# Varying a nanobody against prefoldin subunit alpha

The target was prefoldin subunit alpha from Thermoplasmata. Every structure and binding effect described here was computed, and none was measured.

Target sequence: MEDDELRQAMAVLEAYSAQLEALNRQARLLQVSLEDTTRAKEAFKALVDAKEGDDLLIPVGASSFVHAKATGNKKAIVGIGNRLSTEKDLDEAITFMENLVSDLSKSLREVVGAISEIERTAAELTAAVQNEYRYREQSVQ

Starting nanobody: QVQLVESGGGLVQAGGSLRLSCAASGSLSNVLSMGWYRQAPGKQRELVAAIFGGVFTFYADSVKGRFTLSRDNAKNTVYLQMNSLKPEDTAVYYCNVLSSLSYWGQGTQVTVSS

In silico complex, binder last:
């Protein structure tokens, strides 16, 4: 195999590797967002049935909680993107979160699929290069 | 959203020729590979020819010298010129384009009679 052909193939494999790294970062961010959104949805579902005075445990991070009492308020402040939040009825907040979970899940499946296809294509390119190298060795003999 | 439309398949006698085409609808950016795969009944899909990274062209040993892969970047179209066709070339041929996502055509039947 000529050095230029090997250099071209290695450059292509490096480009594939860089794209895989980017997609893996994107998949991790989507997974974190999906988990966060799912927890918000579950919390809103629990709150829709809460009565004034009910005991609550409010998570504050690091697997830690504070005690609180439900106000009976059936509204929540919901993040809608770009550091903006708006007030929604709990039923509307649940629907909003369900739709977001659906969108994030779809995006995650697409990213995971792309990762798989790039991995397959990289393996095919690697095999093609290896086959060409062995063919040229036999021809020189 | 990108869709691939394949055409050019059909029935041909051994020794004949066909030209497959695959046109992409929509916008493609960062194309990582373009190529053709085939699947014969009862067999696994196999790579026939591909352009990896726009620079490295591969042909399967079974088709070297008989098939030619080319593309028209202005039309986002890839072609497979198939010459000296043999009965063992009979398969459904699929176009694949890998970019931000992987896109597959619906497949076009190629049948080579002896």
């Amino acid at each position: 195999m000529e050095d230029d052909e090997l250099r071209q193939a290695m450059a292509v494999l490096e480009a594939y590797s860089a794209q895989l790294e980017a997609l893996n970062r994107q998949a991790r961010l989507l997974q974190v967002s999906l988990e966060d959104t799912t927890r918000a949805k579950e919390a809103f579902k629990a709150l829709v049935d809460a009565k004034e005075g009910d005991d609550l445990l409010i998570p504050v991070g690091a697997s830690s909680f504070v005690h609180a009492k439900a106000t009976g308020n059936k509204k929540a402040i919901v993040g809608i993107g770009n550091r903006l939040s708006t007030e929604k009825d709990l039923d509307e907040a649940i629907t909003f979160m369900e739709n977001l979970v659906s969108d994030l899940s779809k995006s995650l499946r697409e990213v995971v699929g792309a990762i798989s296809e790039i991995e397959r294509t990289a393996a095919e390119l690697t095999a093609a290069v290896q086959n060409e190298y062995r063919y040229r060795e036999q021809s020189v003999q | 959203q990108v869709q691939l439309v394949e055409s050019g398949g059909g029935l041909v006698q051994a020794g004949g020729s066909l030209r497959l085409s695959c046109a992409a609808s929509g916008s493609l950016s960062n194309v990582l590979s373009m190529g053709w795969y085939r699947q014969a009944p009862g067999k696994q899909r196999e790579l026939v020819a591909a352009i990896f990274g726009g620079v490295f062209t591969f042909y399967a040993d079974s088709v070297k010298g008989r098939f030619t892969l080319s593309r028209d970047n202005a039309k986002n179209t890839v072609y497979l010129q198939m010459n000296s066709l043999k009965p063992e070339d009979t398969a459904v041929y699929y176009c694949n384009v890998l970019s931000s996502l992987s896109y597959w055509g619906q497949g076009t039947q190629v049948t080579v009679s002896s």

Residues are numbered sequentially along each chain, without an antibody numbering scheme.

The starting design sat across two helical stretches of the target. In CDR1, Leu32 lay against target Tyr16 and Ile118, its backbone hydrogen-bonded to that tyrosine. CDR2 placed Phe52, Val55, Phe56 and Phe58 along the helices. In CDR3, Leu98 covered target Glu117, Ile118 and Thr121, while Asn96 and Ser102 hydrogen-bonded to target Arg120 and Glu117, respectively. Framework residues Tyr37, Leu47 and Trp104 gathered around target Arg120 and Glu124. Each new design was made from the best so far, the incumbent, and compared with it.

Design 1. With p.Phe52Tyr and p.Ser102Asn, predicted affinity rose, and both changes were kept. Tyr52 retained the ring's contacts with target Thr121, Glu124 and Leu125 and added a hydrogen bond to Glu124, whose carboxylate suits a hydroxyl donor. Asn102 bonded to target Glu117 as serine had. Binder Tyr37, Asn96 and Trp104 lost their interactions with target Arg120. The new bond may have helped, but neither change was tested alone.

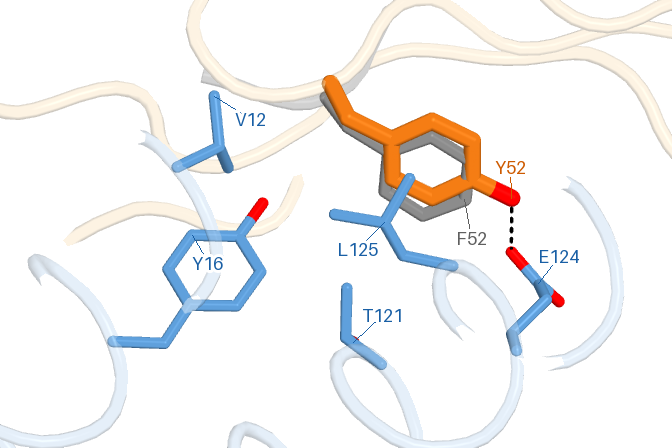
Binder p.Phe52Tyr, with the old side chain gray, the new one orange, and target residues including Thr121, Glu124 and Leu125 blue. In every panel, a dashed line is a polar contact in that particular model; the text goes by what most predictions agree on, which may be fewer bonds.

Design 2. The change p.Val55Tyr came out far behind in the prediction. Valine in CDR2 had rested against target Gln8, whereas the variant could not be placed reliably. A large ring may not have fitted there.

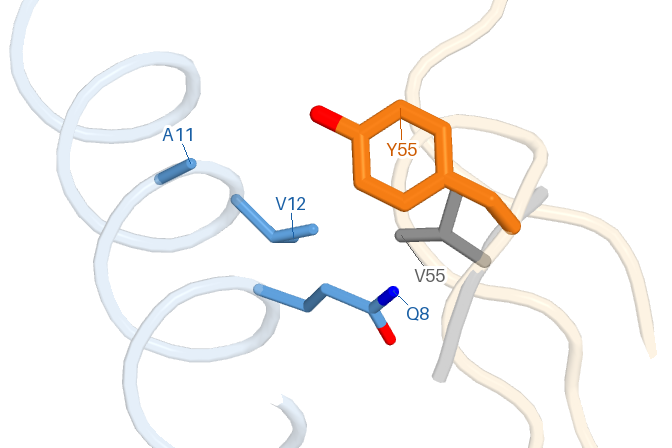
Binder p.Val55Tyr beside target Gln8, Ala11 and Val12.

Design 3. Predicted affinity fell sharply with p.Tyr52Asn. No dependable binding arrangement emerged. Asparagine can form hydrogen bonds, but probably lacked the reach and surface that tyrosine had offered target Thr121, Glu124 and Leu125.

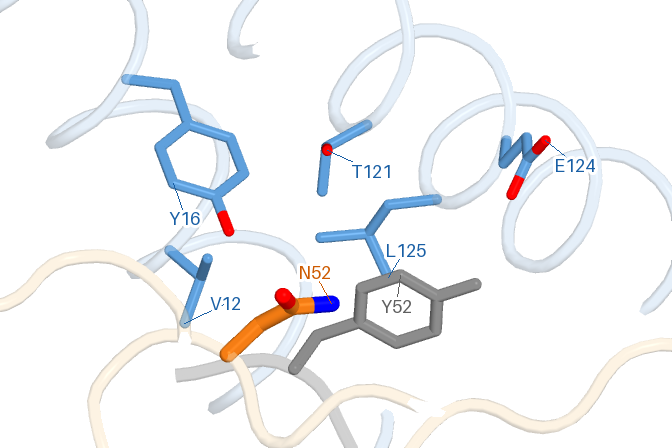
Binder p.Tyr52Asn near target Thr121, Glu124 and Leu125.

Design 4. The p.Ser33Phe design came out behind in the prediction. Serine in CDR1 had only grazed target Tyr16 and Thr121. Phenylalanine settled against Thr121, and binder Tyr37 regained its bond to target Arg120. However, target Glu124 lost its contact with binder Leu47 and its hydrogen bond with binder Tyr52. The extra bulk apparently disturbed more useful interactions than it created.

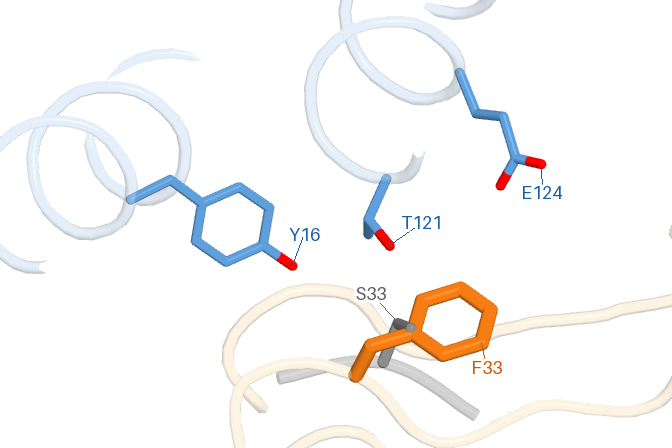
Binder p.Ser33Phe with target Tyr16, Thr121 and Glu124.

Design 5. After p.Leu32Gln, predicted affinity fell steeply. Leucine had nestled against target Tyr16 and Ile118, and the variant had no well-defined position. A polar amide was probably a poor partner for this hydrophobic patch.

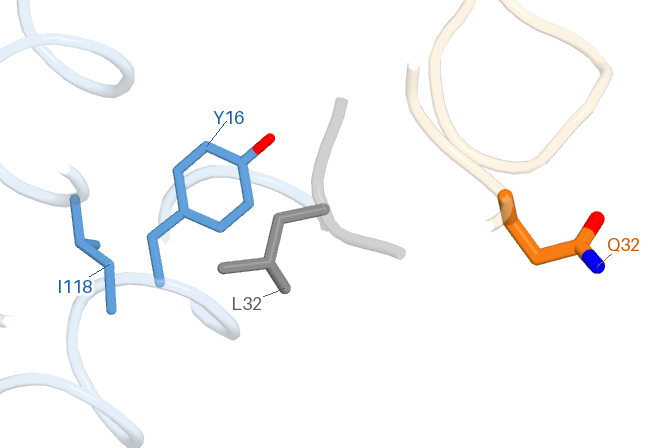
Binder p.Leu32Gln, overlaid on the earlier pose, near target Tyr16 and Ile118.

Design 6. The prediction put p.Phe56Val far behind the incumbent. The CDR2 ring had spanned both helices, touching target Glu5, Ala9, Leu125 and Val129. Valine gave no trustworthy complex, plausibly because it was too short to bridge them.

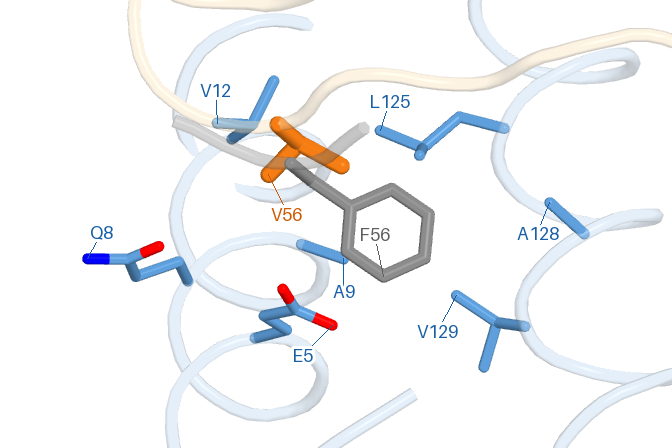
Binder p.Phe56Val among target Glu5, Ala9, Leu125 and Val129.

Design 7. Together, p.Ser33Asp and p.Tyr52Val brought a large fall in predicted affinity. The nanobody's placement became uncertain. The pair removed the ring lying on target Thr121, Glu124 and Leu125 and added negative charge near an acidic surface. Either could have been responsible.

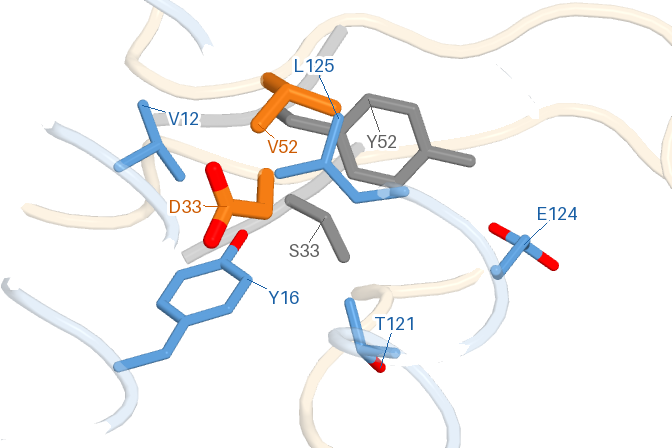
Binder p.Tyr52Val and p.Ser33Asp, overlaid on the earlier pose, near target Tyr16, Thr121 and Glu124.

Design 8. The change p.Leu101Gly came out ahead in the prediction and was carried forward. Neither residue at this CDR3 position touched the target consistently, so contacts did not explain the gain. Glycine may have let the loop bend more comfortably.

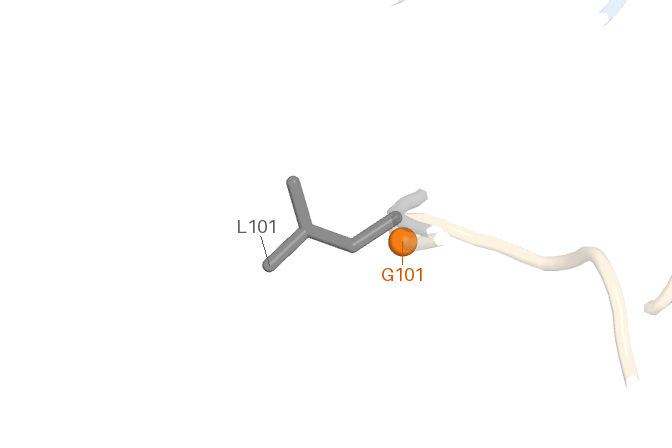
Binder p.Leu101Gly, with no target residue close enough to draw.

Design 9. Combining p.Leu32Met with p.Phe56Val left the design far behind in the prediction. Met32 preserved leucine's contacts with target Tyr16 and Ile118. Val56 touched target Gln8 and Ala9 but no longer reached Glu5, Leu125 or Val129. Binder Leu47 also lost contact with target Glu124, as did binder Phe58 and Asp61 with target Asn131. Given design 6, valine was the likelier cause, and methionine's own effect remained unknown.

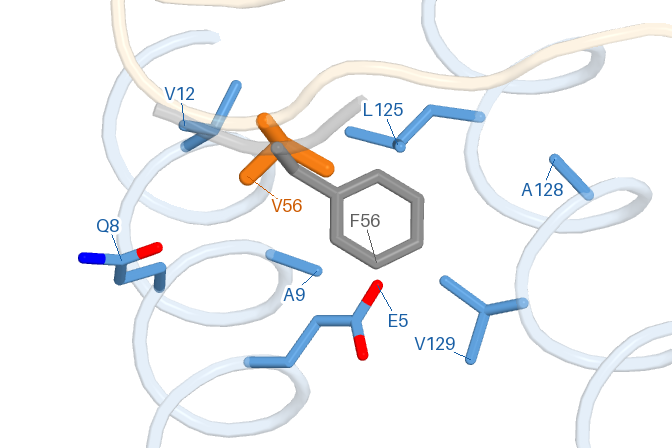
Binder p.Phe56Val with target Gln8, Ala9, Leu125 and Val129.

Design 10. Predicted affinity fell a long way with p.Phe56Gly. No reliable complex was found. Glycine left nothing to span target Ala9 and Leu125, supporting the inference that this position needed a large side chain.

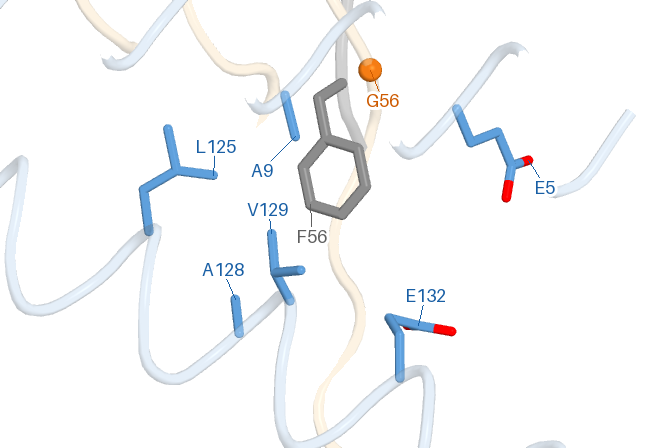
Binder p.Phe56Gly, overlaid on the earlier pose, near target Ala9, Leu125 and Val129.

Design 11. After p.Leu98Ser, predicted affinity rose, giving a new incumbent. Leucine had lain against target Glu117, Ile118 and Thr121, whereas serine hydrogen-bonded to Glu117 and Thr121. Binder Leu32 now touched those two residues as well. Farther away, target Gln8 exchanged binder Val55 for Phe56, and binder Phe56 and Phe58 lost target Val129 and Asn131, respectively. A small hydroxyl side chain probably suited this polar spot while making room for Leu32.

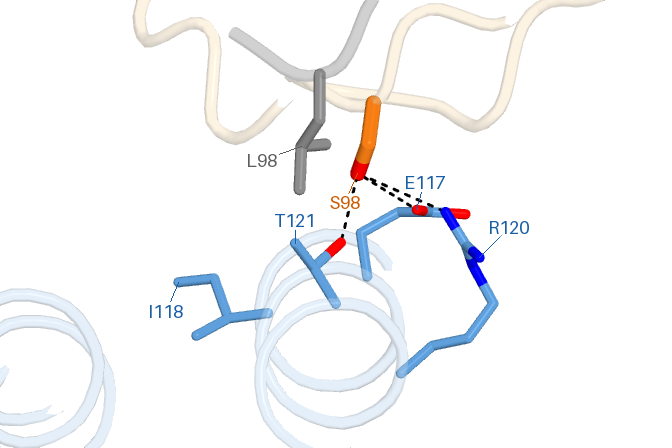
Binder p.Leu98Ser beside target Glu117, Ile118, Arg120 and Thr121.

Design 12. The pair p.Tyr52Leu and p.Asn102Asp came out far behind in the prediction. Its binding geometry was unresolved. In the incumbent, Asn102 lay against target Glu117 and hydrogen-bonded to target Arg120. Aspartate might have been repelled by the glutamate, while leucine lacked Tyr52's ring and hydroxyl. These effects could not be separated.

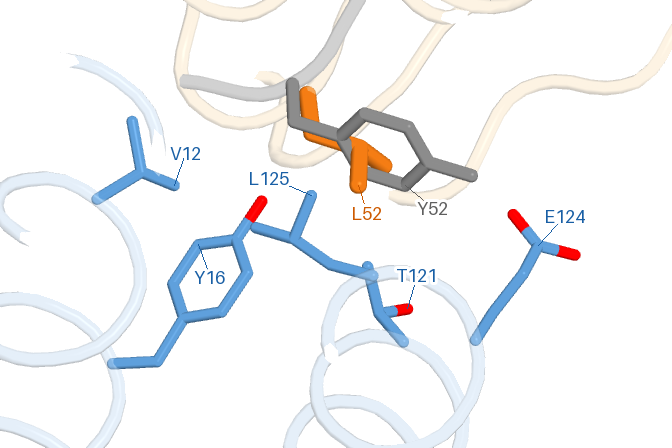
Binder p.Tyr52Leu, overlaid on the earlier pose, near target Thr121, Glu124 and Leu125.

Design 13. With p.Val31Ile, predicted affinity held about level, and the incumbent stayed. Neither side chain at this CDR1 position made lasting contact with the target, consistent with an extra carbon mattering little.

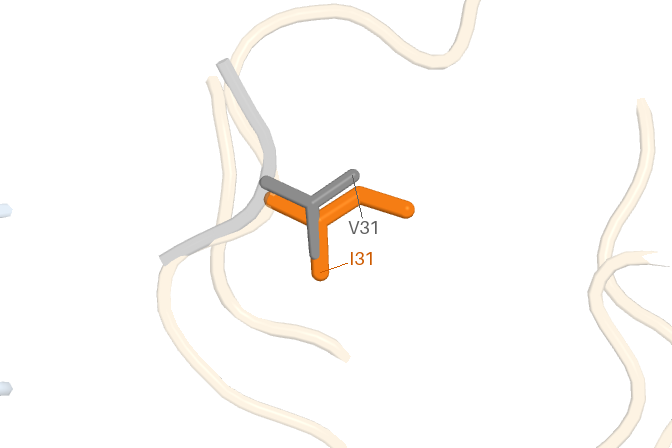
Binder p.Val31Ile, with no target residue near enough to show.

Design 14. Introducing p.Leu32Lys and p.Tyr52Asn made predicted affinity fall heavily. The nanobody found no convincing position. Lysine brought charge to where leucine had met target Tyr16 and Ile118, but its cost was unclear, since Asn52 alone had already caused a large fall.

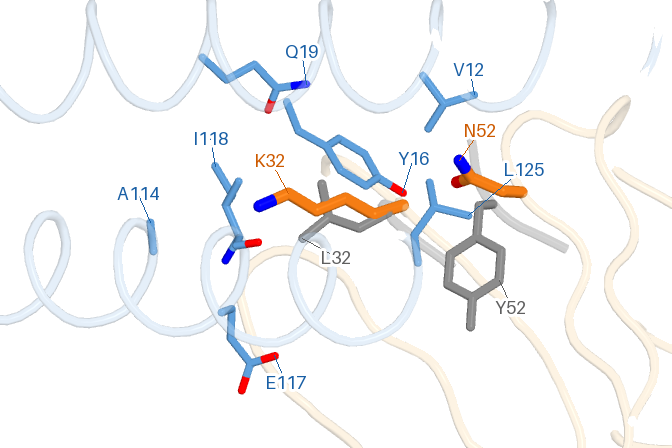
Binder p.Leu32Lys and p.Tyr52Asn, overlaid on the earlier pose, near target Tyr16, Ile118 and Leu125.

Design 15. In the prediction, p.Tyr52Ile finished far behind. The variant could not be positioned with confidence. Hydrophobicity alone seemed insufficient over target Thr121, Glu124 and Leu125, as branched isoleucine offered neither a flat ring nor a hydroxyl.

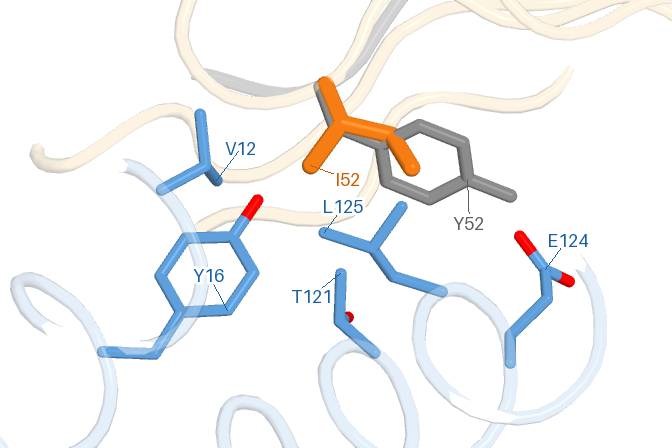
Binder p.Tyr52Ile, overlaid on the earlier pose, beside target Thr121, Glu124 and Leu125.

Design 16. With p.Ser33Leu and p.Asn102Trp, predicted affinity fell greatly. No clear arrangement emerged. Leucine may have crowded target Thr121, while tryptophan replaced a compact amide beside target Glu117 and Arg120. Either enlargement could have hurt.

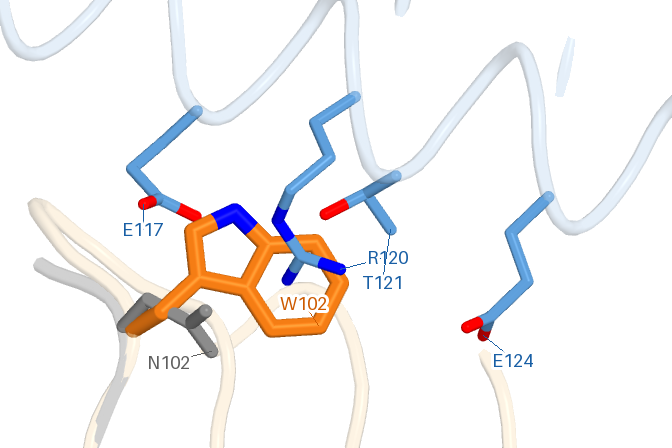
Binder p.Asn102Trp, overlaid on the earlier pose, near target Glu117 and Arg120.

The best overall was design 11, carrying p.Phe52Tyr, p.Leu98Ser, p.Leu101Gly and p.Ser102Asn. It came out far ahead of the start in the prediction, with moderate confidence in its modelled interface.

Final nanobody: QVQLVESGGGLVQAGGSLRLSCAASGSLSNVLSMGWYRQAPGKQRELVAAIYGGVFTFYADSVKGRFTLSRDNAKNTVYLQMNSLKPEDTAVYYCNVSSSGNYWGQGTQVTVSS

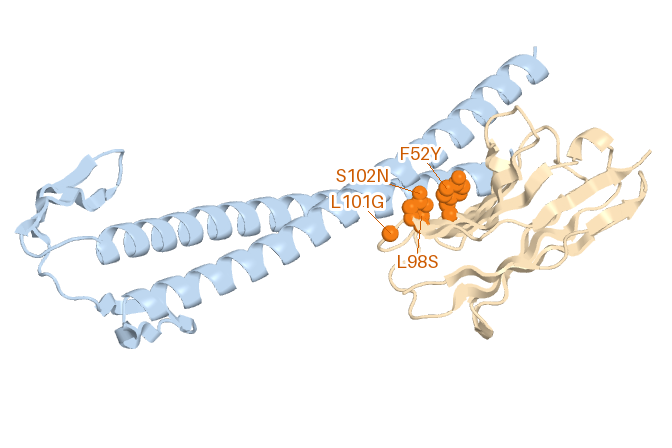
The whole final complex, with the target pale blue, the binder pale orange and side chains differing from the start as orange spheres.

Against this target, the predictions favored an interface carried by binder positions 32, 52 and 56: hydrophobic leucine against target Tyr16 and Ile118, tyrosine over target Thr121, Glu124 and Leu125, and phenylalanine bridging target Ala9 and Leu125. In CDR3, they favored a small hydrogen-bonding serine at 98 and glycine at 101, and accommodated neutral asparagine at 102. Around this core, the final model had hydrogen bonds from binder Asn30, Tyr37 and Gly53 to target Gln19, Glu124 and Tyr16, respectively. Binder Lys64 formed a salt bridge with target Glu132, although binder Asp61 placed a like charge near that glutamate. The predictions disfavored removing the binder's rings at 52 or 56, putting polar glutamine at 32, and adding bulk at 33 or 55.